Target, elongation factor Tu from Pseudomonadota (possibly a single domain of it): MEHVLAVFRLAENIPLPKVNGIGSGYFPHHKFDNIPYLVSGKHHYDDDCLHYPGESIMTTITFVSWEFIGHMIKSGDRFEVREMSKIIGYGTVINVLNEGR

Starting design, a 91-residue minibinder: MKITEEEIEKILEEKFGIPDEEKKKFLKVLKKNPKLKKKFEKILEKYGADPDNKPSLFIAFSAAVSYLANSIDDKEDLEAIEELIDELLKQ

The predicted pose of the binder on its target:
């Protein structure tokens, strides 16, 4: 079940950018300003292509902990996409697709 | 709270309802990768994973499994992690 539709920009001016590309199934951490911990969710891109640093990607995200954190996320919220402390890119929530579920 | 390997197995089975095959594949990945297993356990501890607190388990395990998913290079090990993620997402 999909929880969030977002625009995700894959960063290019960072140490070790994702030059080999990312595809659907990518499962990074996400940091929202109003959530005091990292939350992990699975990305889905509506193509079967790899995406590379510098791209902005229409991204659907399904969060493991959605039942407990979904009520804290709303349209317009910005977040960092991370692998632990390393920032991989930035996102903005377009729509919450399944509020609280 | 420090969570042992035996407690990890119980949490996967009893709290997340992970099917036996996916559970065994995941535990094998941890055993095969002791350095990553140590970091996985440290993340659970940092996030305050508590078997008696369901939200803490979902939050901690999702963070720790995400670390593994982005640290493992072996294709078969990654497939096992991806299967576990899919089971966690059914919750």
């Amino acid at each position: 079940m999909e929880h969030v539709l977002a625009v995700f920009r894959l960063a290019e001016n960072i140490p070790l950018p994702k030059v080999n590309g990312i595809g659907s199934g990518y499962f990074p951490h996400h940091k929202f300003d109003n959530i005091p911990y990292l939350v992990s969710g699975k990305h889905h891109y509506d193509d079967d292509c790899l995406h590379y640093p510098g791209e902005s990607i229409m991204t659907t995200i399904t969060f493991v902990s959605w039942e407990f954190i979904g009520h804290m996320i709303k349209s317009g919220d910005r977040f960092e996409v991370r692998e632990m402390s390393k920032i991989i890119g930035y996102g903005t929530v377009i729509n919450v697709l399944n509020e609280g579920r | 709270m420090k969570i042992t390997e035996e407690e990890i197995e119980k949490i996967l089975e009893e709290k997340f309802g992970i099917p036996d095959e996916e559970k065994k594949k995941f535990l094998k990945v941890l055993k095969k990768n002791p350095k990553l297993k140590k970091k996985f356990e440290k993340i659970l501890e940092k996030y305050g994973a508590d078997p008696d607190n369901k939200p803490s388990l979902f939050i901690a395990f999702s963070a720790a499994v995400s670390y593994l998913a982005n640290s493992i290079d072996d294709k078969e090990d990654l497939e096992a992690i991806e299967e576990l993620i899919d089971e966690l997402l059914k919750q």

The site is a set of target strands, carrying His29, Ser40, Lys42, Thr62 and Glu83, bordered by largely hydrophobic loop residues: Phe27, Tyr37, Leu38, Val64 and Met84. A target helix adds Glu67 and Phe68. The binder lays its helix 4 across this surface, from Pro55 against target Phe68 to Asn70 against target Glu83. Helix 3 reaches target Tyr37, Leu38 and Met84, while helix 5 meets target Phe27, Lys42, Thr62 and Val64.

All structures and binding effects here are computed with a model, and none is measured. Each step edits the best design so far, called the parent, and is compared with it.

Step 1 is Tyr47Trp+Ile85Leu+Asp86Glu. In binder helix 3, Tyr47 rests against target Tyr37 and hydrogen-bonds to the backbone of target Leu38. In helix 5, Ile85 touches target Phe27 and Asp86 forms a salt bridge with target Lys42. Relative to the parent, these edits greatly weaken the predicted association. The model finds no reliable placement for the variant, so its contacts are unknown. Tryptophan adds bulk and removes the tyrosine hydroxyl, but the altered branching at 85 or the longer acid at 86 could equally be responsible.

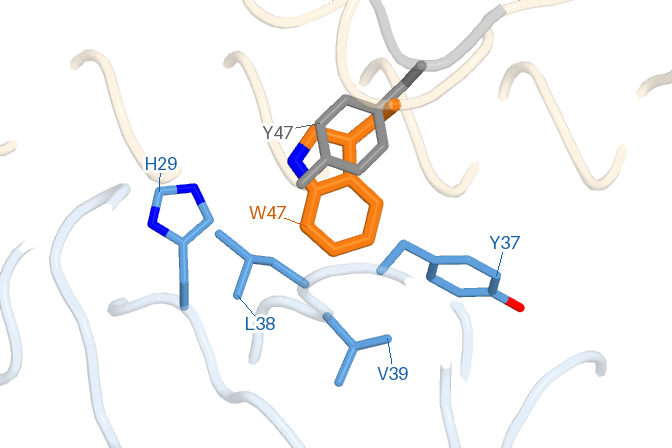
Tyr47Trp overlaid on the parent's pose, with the old side chain in gray, the new one in orange, and target His29, Tyr37, Leu38 and Val39 in blue. These views use one predicted model apiece and draw its polar contacts as dashes; the text counts only contacts that most of the models share.

Step 2 is Pro55Lys, which replaces the helix 4 proline lying against target Phe68. The predicted effect on binding is unfavorable, and the parent stays. Lys55 still touches Phe68, as the hydrocarbon part of a lysine can, so no lost contact explains the result. A flexible chain may hold this end of the helix less firmly than the rigid proline ring does.

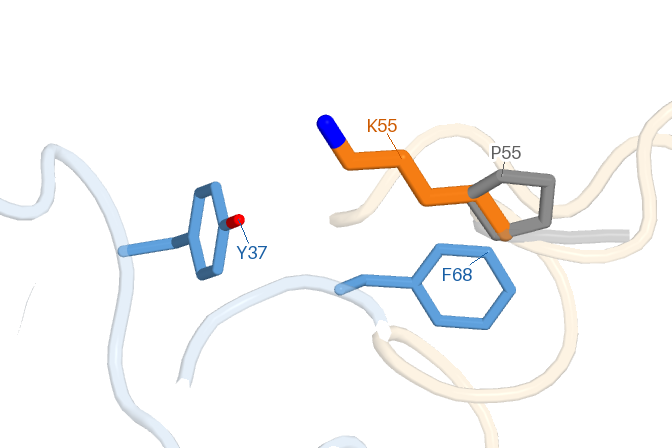
Pro55Lys beside target Tyr37 and Phe68.

Step 3, Pro55Phe, puts an aromatic ring in place of the same proline next to target Phe68. In the model, this seems to hurt binding badly. Phe55 reaches both Tyr37 and Phe68 of the target. However, binder Tyr47 trades its hydrogen bond to the target Leu38 backbone for simple packing, and binder Ser66 loses its hydrogen bond to target His29. The ring probably makes room for itself by shifting the binder, at a cost elsewhere in the interface.

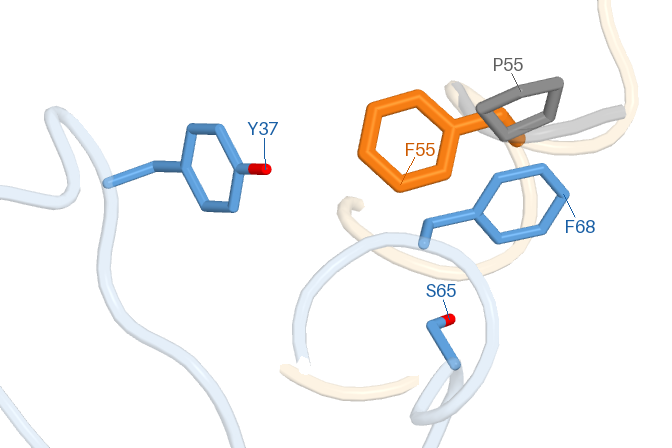
Pro55Phe with target Tyr37, Ser65 and Phe68.

Step 4 is Ile59Phe, one turn along helix 4, where the isoleucine leans on target Tyr37. The edit is predicted to be highly detrimental to binding, and no dependable bound structure emerges. Although pairing two aromatic rings can be favorable, the likely reading is that the space beside Tyr37 accommodates an isoleucine and cannot take a longer, rigid ring.

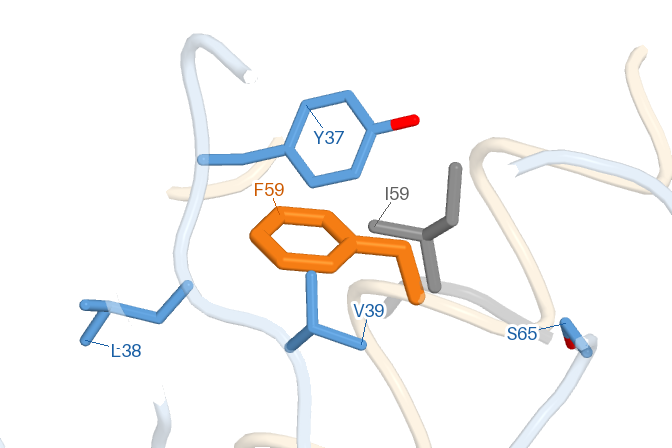
Ile59Phe with target Tyr37, Leu38, Val39 and Ser65.

Step 5 is Ile43Phe+Lys54Leu+Ala63Gly. Ile43 in helix 3 contacts target Met84. In helix 4, Lys54 has no consistent partner on the target, and the Ala63 backbone hydrogen-bonds to target His29. This binder is expected to bind far more weakly than the parent, and the model cannot settle on how it docks. Phenylalanine could crowd Met84, and glycine could loosen the helix, but the effects of the three edits cannot be separated.

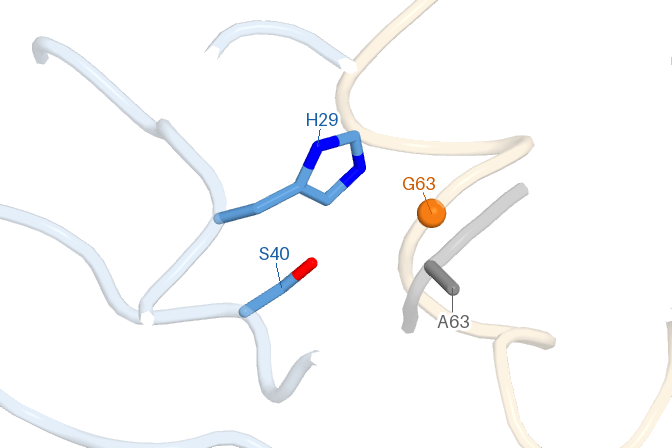
Ala63Gly near target His29 and Ser40.

Step 6 is Ser66Ala. This helix 4 serine sits against target Phe27 and His29, with hydrogen bonds to the Phe27 backbone and to His29. The edit strengthens the predicted association, and the variant becomes the parent. Ala66 keeps the packing against both residues without either hydrogen bond, and binder Asn70 also loses its bond to the Phe27 backbone. A buried hydroxyl must give up its water, and the serine's bonds may not have repaid that cost. Alanine avoids it and also favors a helix.

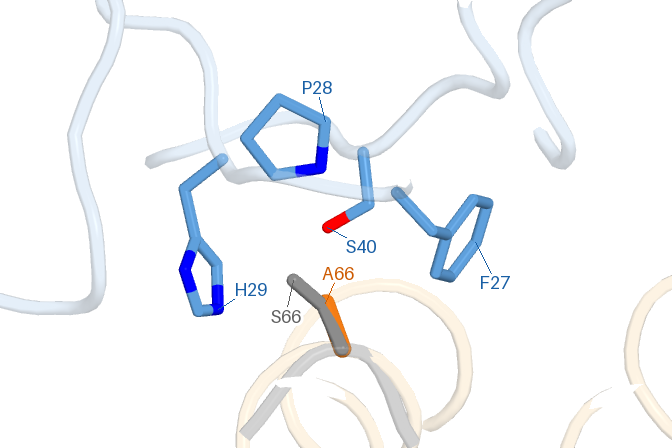
Ser66Ala with target Phe27, Pro28, His29 and Ser40.

Step 7 is Pro55Tyr, again at the proline that meets target Phe68. Its computed effect on binding is strongly unfavorable. Tyr55 keeps the Phe68 contact and adds a hydrogen bond to target Tyr37, while binder Asn70 regains its bond to the target Phe27 backbone. These gains do not explain the decline. Together with Pro55Phe, the result suggests that an aromatic ring fits poorly here even when it finds partners.

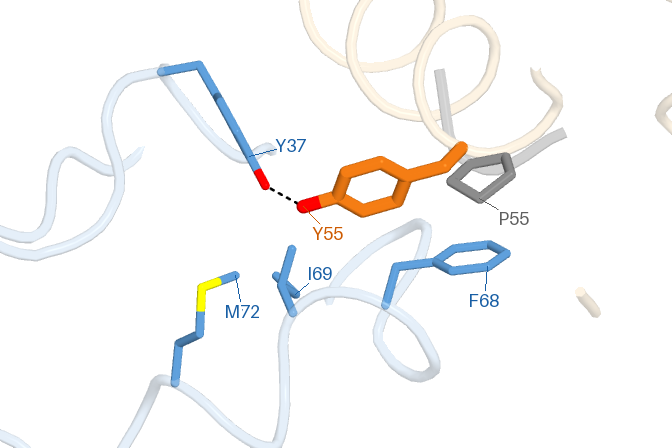
Pro55Tyr among target Tyr37, Phe68, Ile69 and Met72.

Step 8 is Glu5Leu, in helix 1, where the glutamate makes no lasting contact with the target. The edit seems to hurt predicted binding and is dropped. Leu5 does not engage the target either, and the only interface change is the return of the bond from binder Asn70 to the target Phe27 backbone. The contacts offer no explanation, though an indirect effect on the binder's fold or charge is possible.

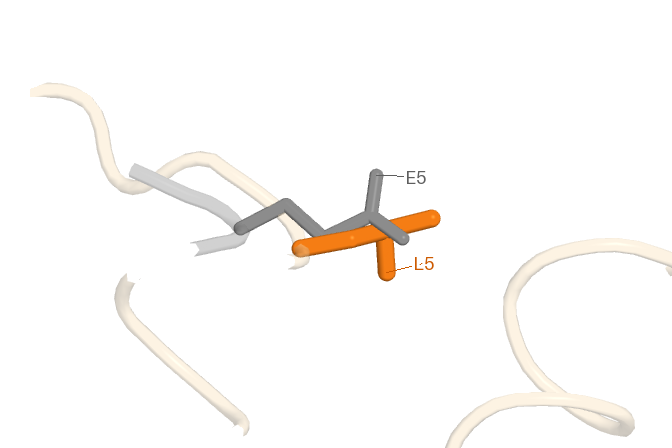
Glu5Leu, with no target residue near enough to be drawn.

Step 9 is Ala63Leu+Ala66Tyr+Ile85Leu. In the parent, the Ala63 backbone bonds to target His29, Ala66 nestles against target Phe27 and His29, and Ile85 also touches Phe27. The combination is predicted to be severely detrimental to binding, and it yields no trustworthy complex. Enlarging two alanines on the contact face of helix 4 plausibly holds the helix off the target. Ile85Leu, which also appears in step 1, may share the blame.

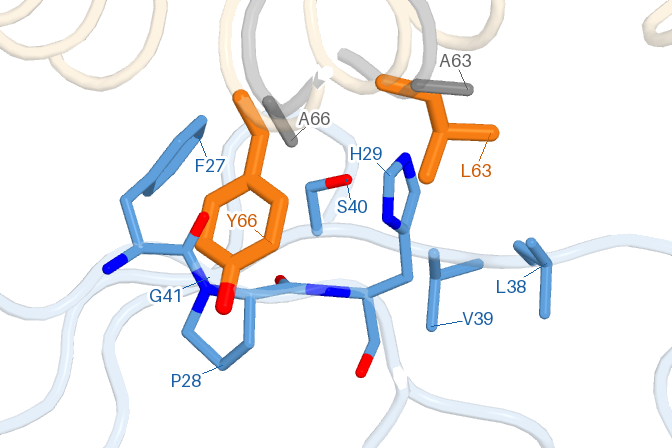
Ala63Leu+Ala66Tyr overlaid on the parent's pose, near target Phe27, His29, Leu38 and Ser40.

Step 10 is Glu7Ile+Leu36Lys+Pro55Lys. Neither Glu7 in helix 1 nor Leu36 in helix 3 has a regular contact with the target, while Pro55 lies against target Phe68. This binder is predicted to bind more strongly than the parent, and all three edits are carried forward. Ile7 and Lys36 stay off the interface. Lys55 maintains the Phe68 contact, binder Lys54 joins it there, and binder Phe58 recovers the packing with target Val64 and Ser65 seen in the starting design. Pro55Lys alone is unfavorable in step 2, so the gain may come from the two remote edits, or from lysine behaving differently alongside them and Ala66.

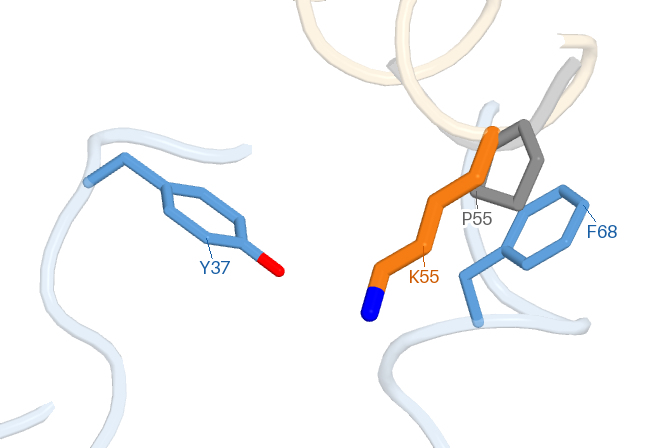
Pro55Lys, one of this step's edits, with target Tyr37 and Phe68.

Step 11 is Ala66Ile, at the alanine tucked against target Phe27 and His29. Relative to the parent, it sharply weakens the modelled association, leaving no convincing bound arrangement. Isoleucine is nonpolar like alanine, but larger and branched close to the backbone. Serine and alanine both allow docking, whereas isoleucine and the tyrosine-containing variant do not, so size is probably the limit at 66.

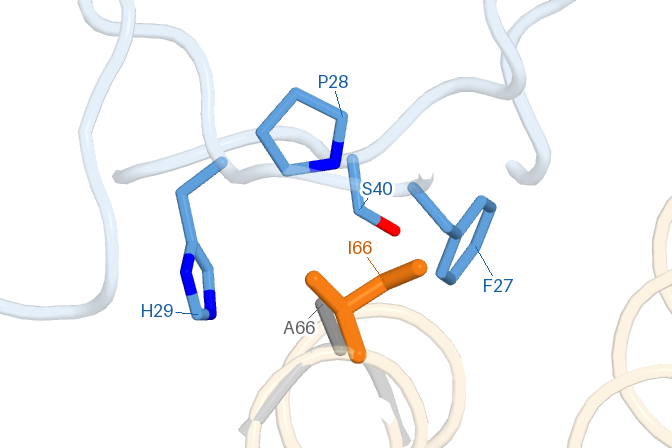
Ala66Ile superimposed on the parent's pose, with target Phe27, Pro28, His29 and Ser40.

Step 12 is Ser62Gly, in the middle of helix 4. In the parent, Ser62 hydrogen-bonds to target Ser40 through both its backbone and its side chain, and touches target Val64. The predicted effect on binding is favorable, making this variant the parent. Gly62 retains only the backbone bond to Ser40, and binder Leu88 also loses contact with Val64. Glycine usually destabilizes a helix, so something presumably outweighs that cost. Removing the side chain may let the helix sit more comfortably against the target strand without burying a hydroxyl.

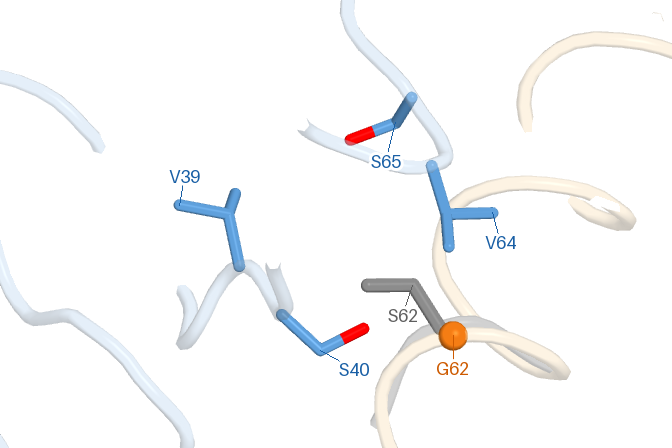
Ser62Gly with target Val39, Ser40, Val64 and Ser65.

Step 13, Lys55Pro, restores the original residue where the lysine now lies against target Phe68. In the model it seems about neutral for binding, and the parent keeps Lys55. Proline also contacts Phe68, although binder Lys54 loses the salt bridge it makes with target Glu67 in the parent. Either that bridge contributes little or proline's rigidity compensates. Lys55 thus appears unnecessary for the gains made so far.

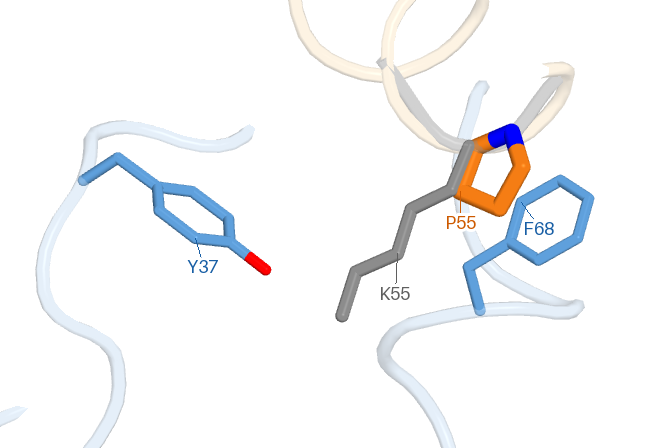
Lys55Pro next to target Tyr37 and Phe68.

Step 14 is Lys55Val, which offers target Phe68 a short hydrophobic group in place of the lysine chain. It is expected to be very detrimental to binding relative to the parent. Val55 still touches Phe68, but binder Lys54 loses both its salt bridge to target Glu67 and its own contact with Phe68. Proline loses the bridge with no clear penalty, so the likelier cause is that valine's branching disturbs this end of the helix and the packing of Lys54.

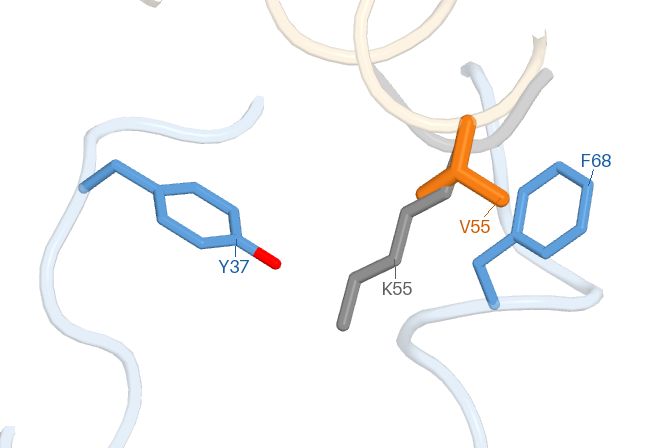
Lys55Val next to target Tyr37 and Phe68.

Step 15 is Lys55Arg+Ala63Gln+Val65Phe, all in helix 4. Lys55 contacts target Phe68, the Ala63 backbone bonds to target His29, and Val65 rests on target Phe27. This binder is computed to bind much more weakly than the parent. Arg55 keeps Phe68 and hydrogen-bonds to target Tyr37. Gln63 keeps its backbone bond, packs against target His29 and Leu38, and bonds to the Leu38 backbone. Phe65 only grazes Phe27, while binder Ala69 and Leu88 pick up target Phe27 and Val64, respectively. The added contacts do not account for the outcome. The larger side chains may spoil the seating of the helix, but no single edit can be blamed.

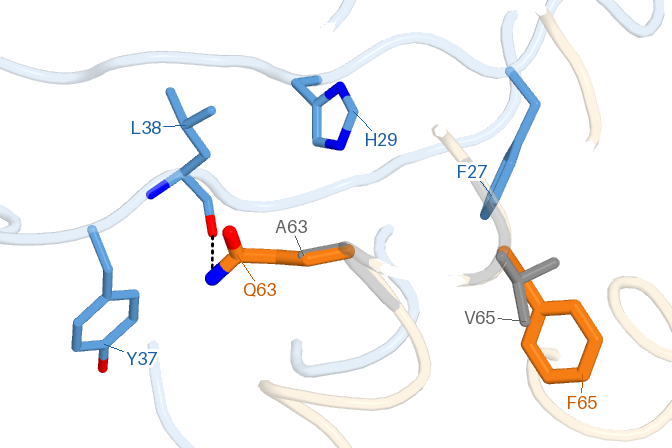
Ala63Gln+Val65Phe with target Phe27, His29, Tyr37 and Leu38.

Step 16 is Gly62Ile, at the glycine whose backbone bonds to target Ser40. The edit greatly weakens the predicted association, and the model cannot place the binder with any certainty. Glycine is preferred to serine here and isoleucine fares very poorly, which suggests that the helix passes too close to the target to leave room for a sizable side chain.

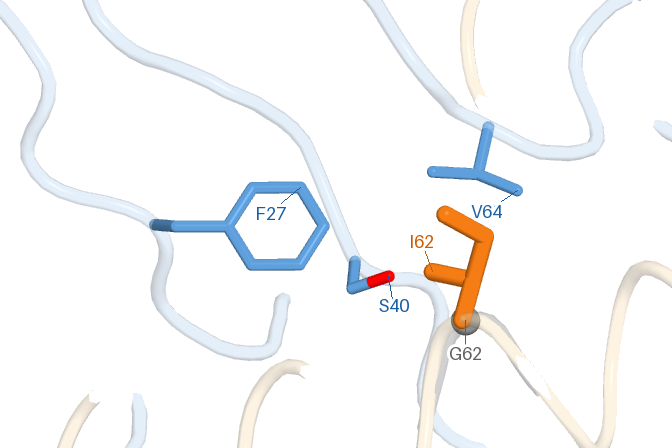
Gly62Ile overlaid on the parent's pose, with target Phe27, Ser40 and Val64.

Step 17 is Leu89Arg. This helix 5 leucine fits against target Lys42, Thr62 and Val64. The predicted effect on binding is heavily unfavorable, with no well-defined complex to inspect. Arginine probably sacrifices a compact hydrophobic contact while bringing a positive charge next to Lys42.

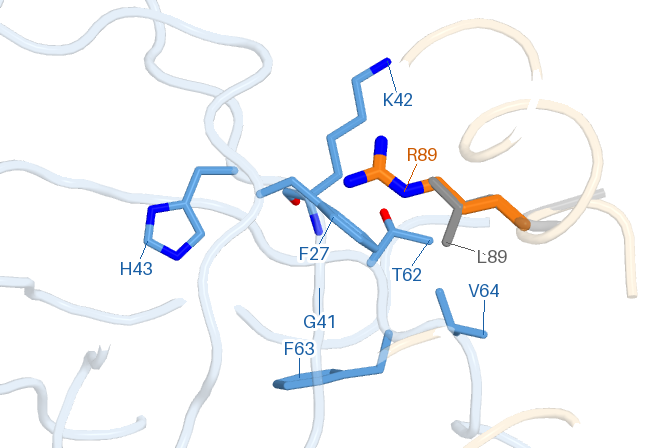
Leu89Arg superimposed on the parent's pose, near target Phe27, Lys42, Thr62 and Val64.

The best design overall comes from step 12. It carries Glu7Ile+Leu36Lys+Pro55Lys+Ser62Gly+Ser66Ala, has a confidently modelled interface, and is predicted to bind far better than the starting design.

Final design: MKITEEIIEKILEEKFGIPDEEKKKFLKVLKKNPKKKKKFEKILEKYGADPDNKKSLFIAFGAAVAYLANSIDDKEDLEAIEELIDELLKQ

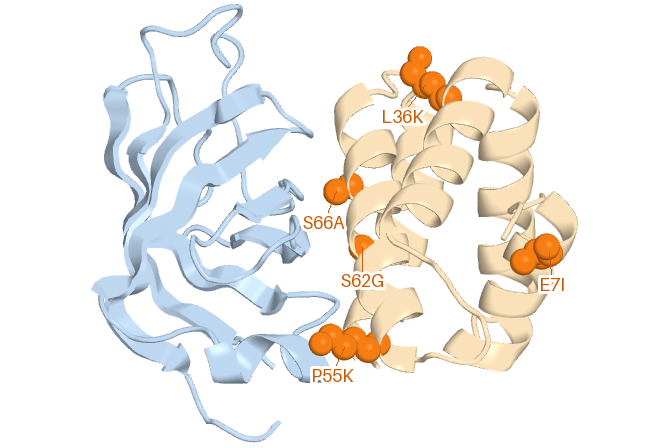
The whole final complex, with the target in pale blue, the binder in pale orange, and the side chains that differ from the start as orange spheres.

The predictions favor a binder whose helix 4 presents very small residues to target Phe27, His29 and Ser40. Glycine at 62 and alanine at 66 have the firmest support, since each improves predicted binding as a single edit and isoleucine at either position is very costly. Alanine also looks safest at 63, although its replacements appear only in combinations.

Around that center, the predictions favor keeping aliphatic side chains: binder Ile59 against target Tyr37, and binder Leu89 against target Lys42, Thr62 and Val64. Beside target Phe68, position 55 takes proline or, in the final background, lysine. The modelled interface also uses binder Ile43 and Tyr67 on target Met84, binder Phe58 on target Val64, Ser65 and Phe68, and binder Val65 and Ile85 on target Phe27. Binder Tyr47 and Asn70 bond to the target backbone, and binder Lys54 and Asp86 pair with target Glu67 and Lys42, respectively. None of these supporting residues is edited alone, so their individual worth remains open.

The predictions argue against bulk at 62 or 66, phenylalanine at 59, an aromatic ring or valine at 55, and arginine at 89. They also caution against assuming that remote edits are harmless or that extra hydrogen bonds mean progress. On this target, they appear to favor a close, uncrowded fit of helix 4 over added contacts.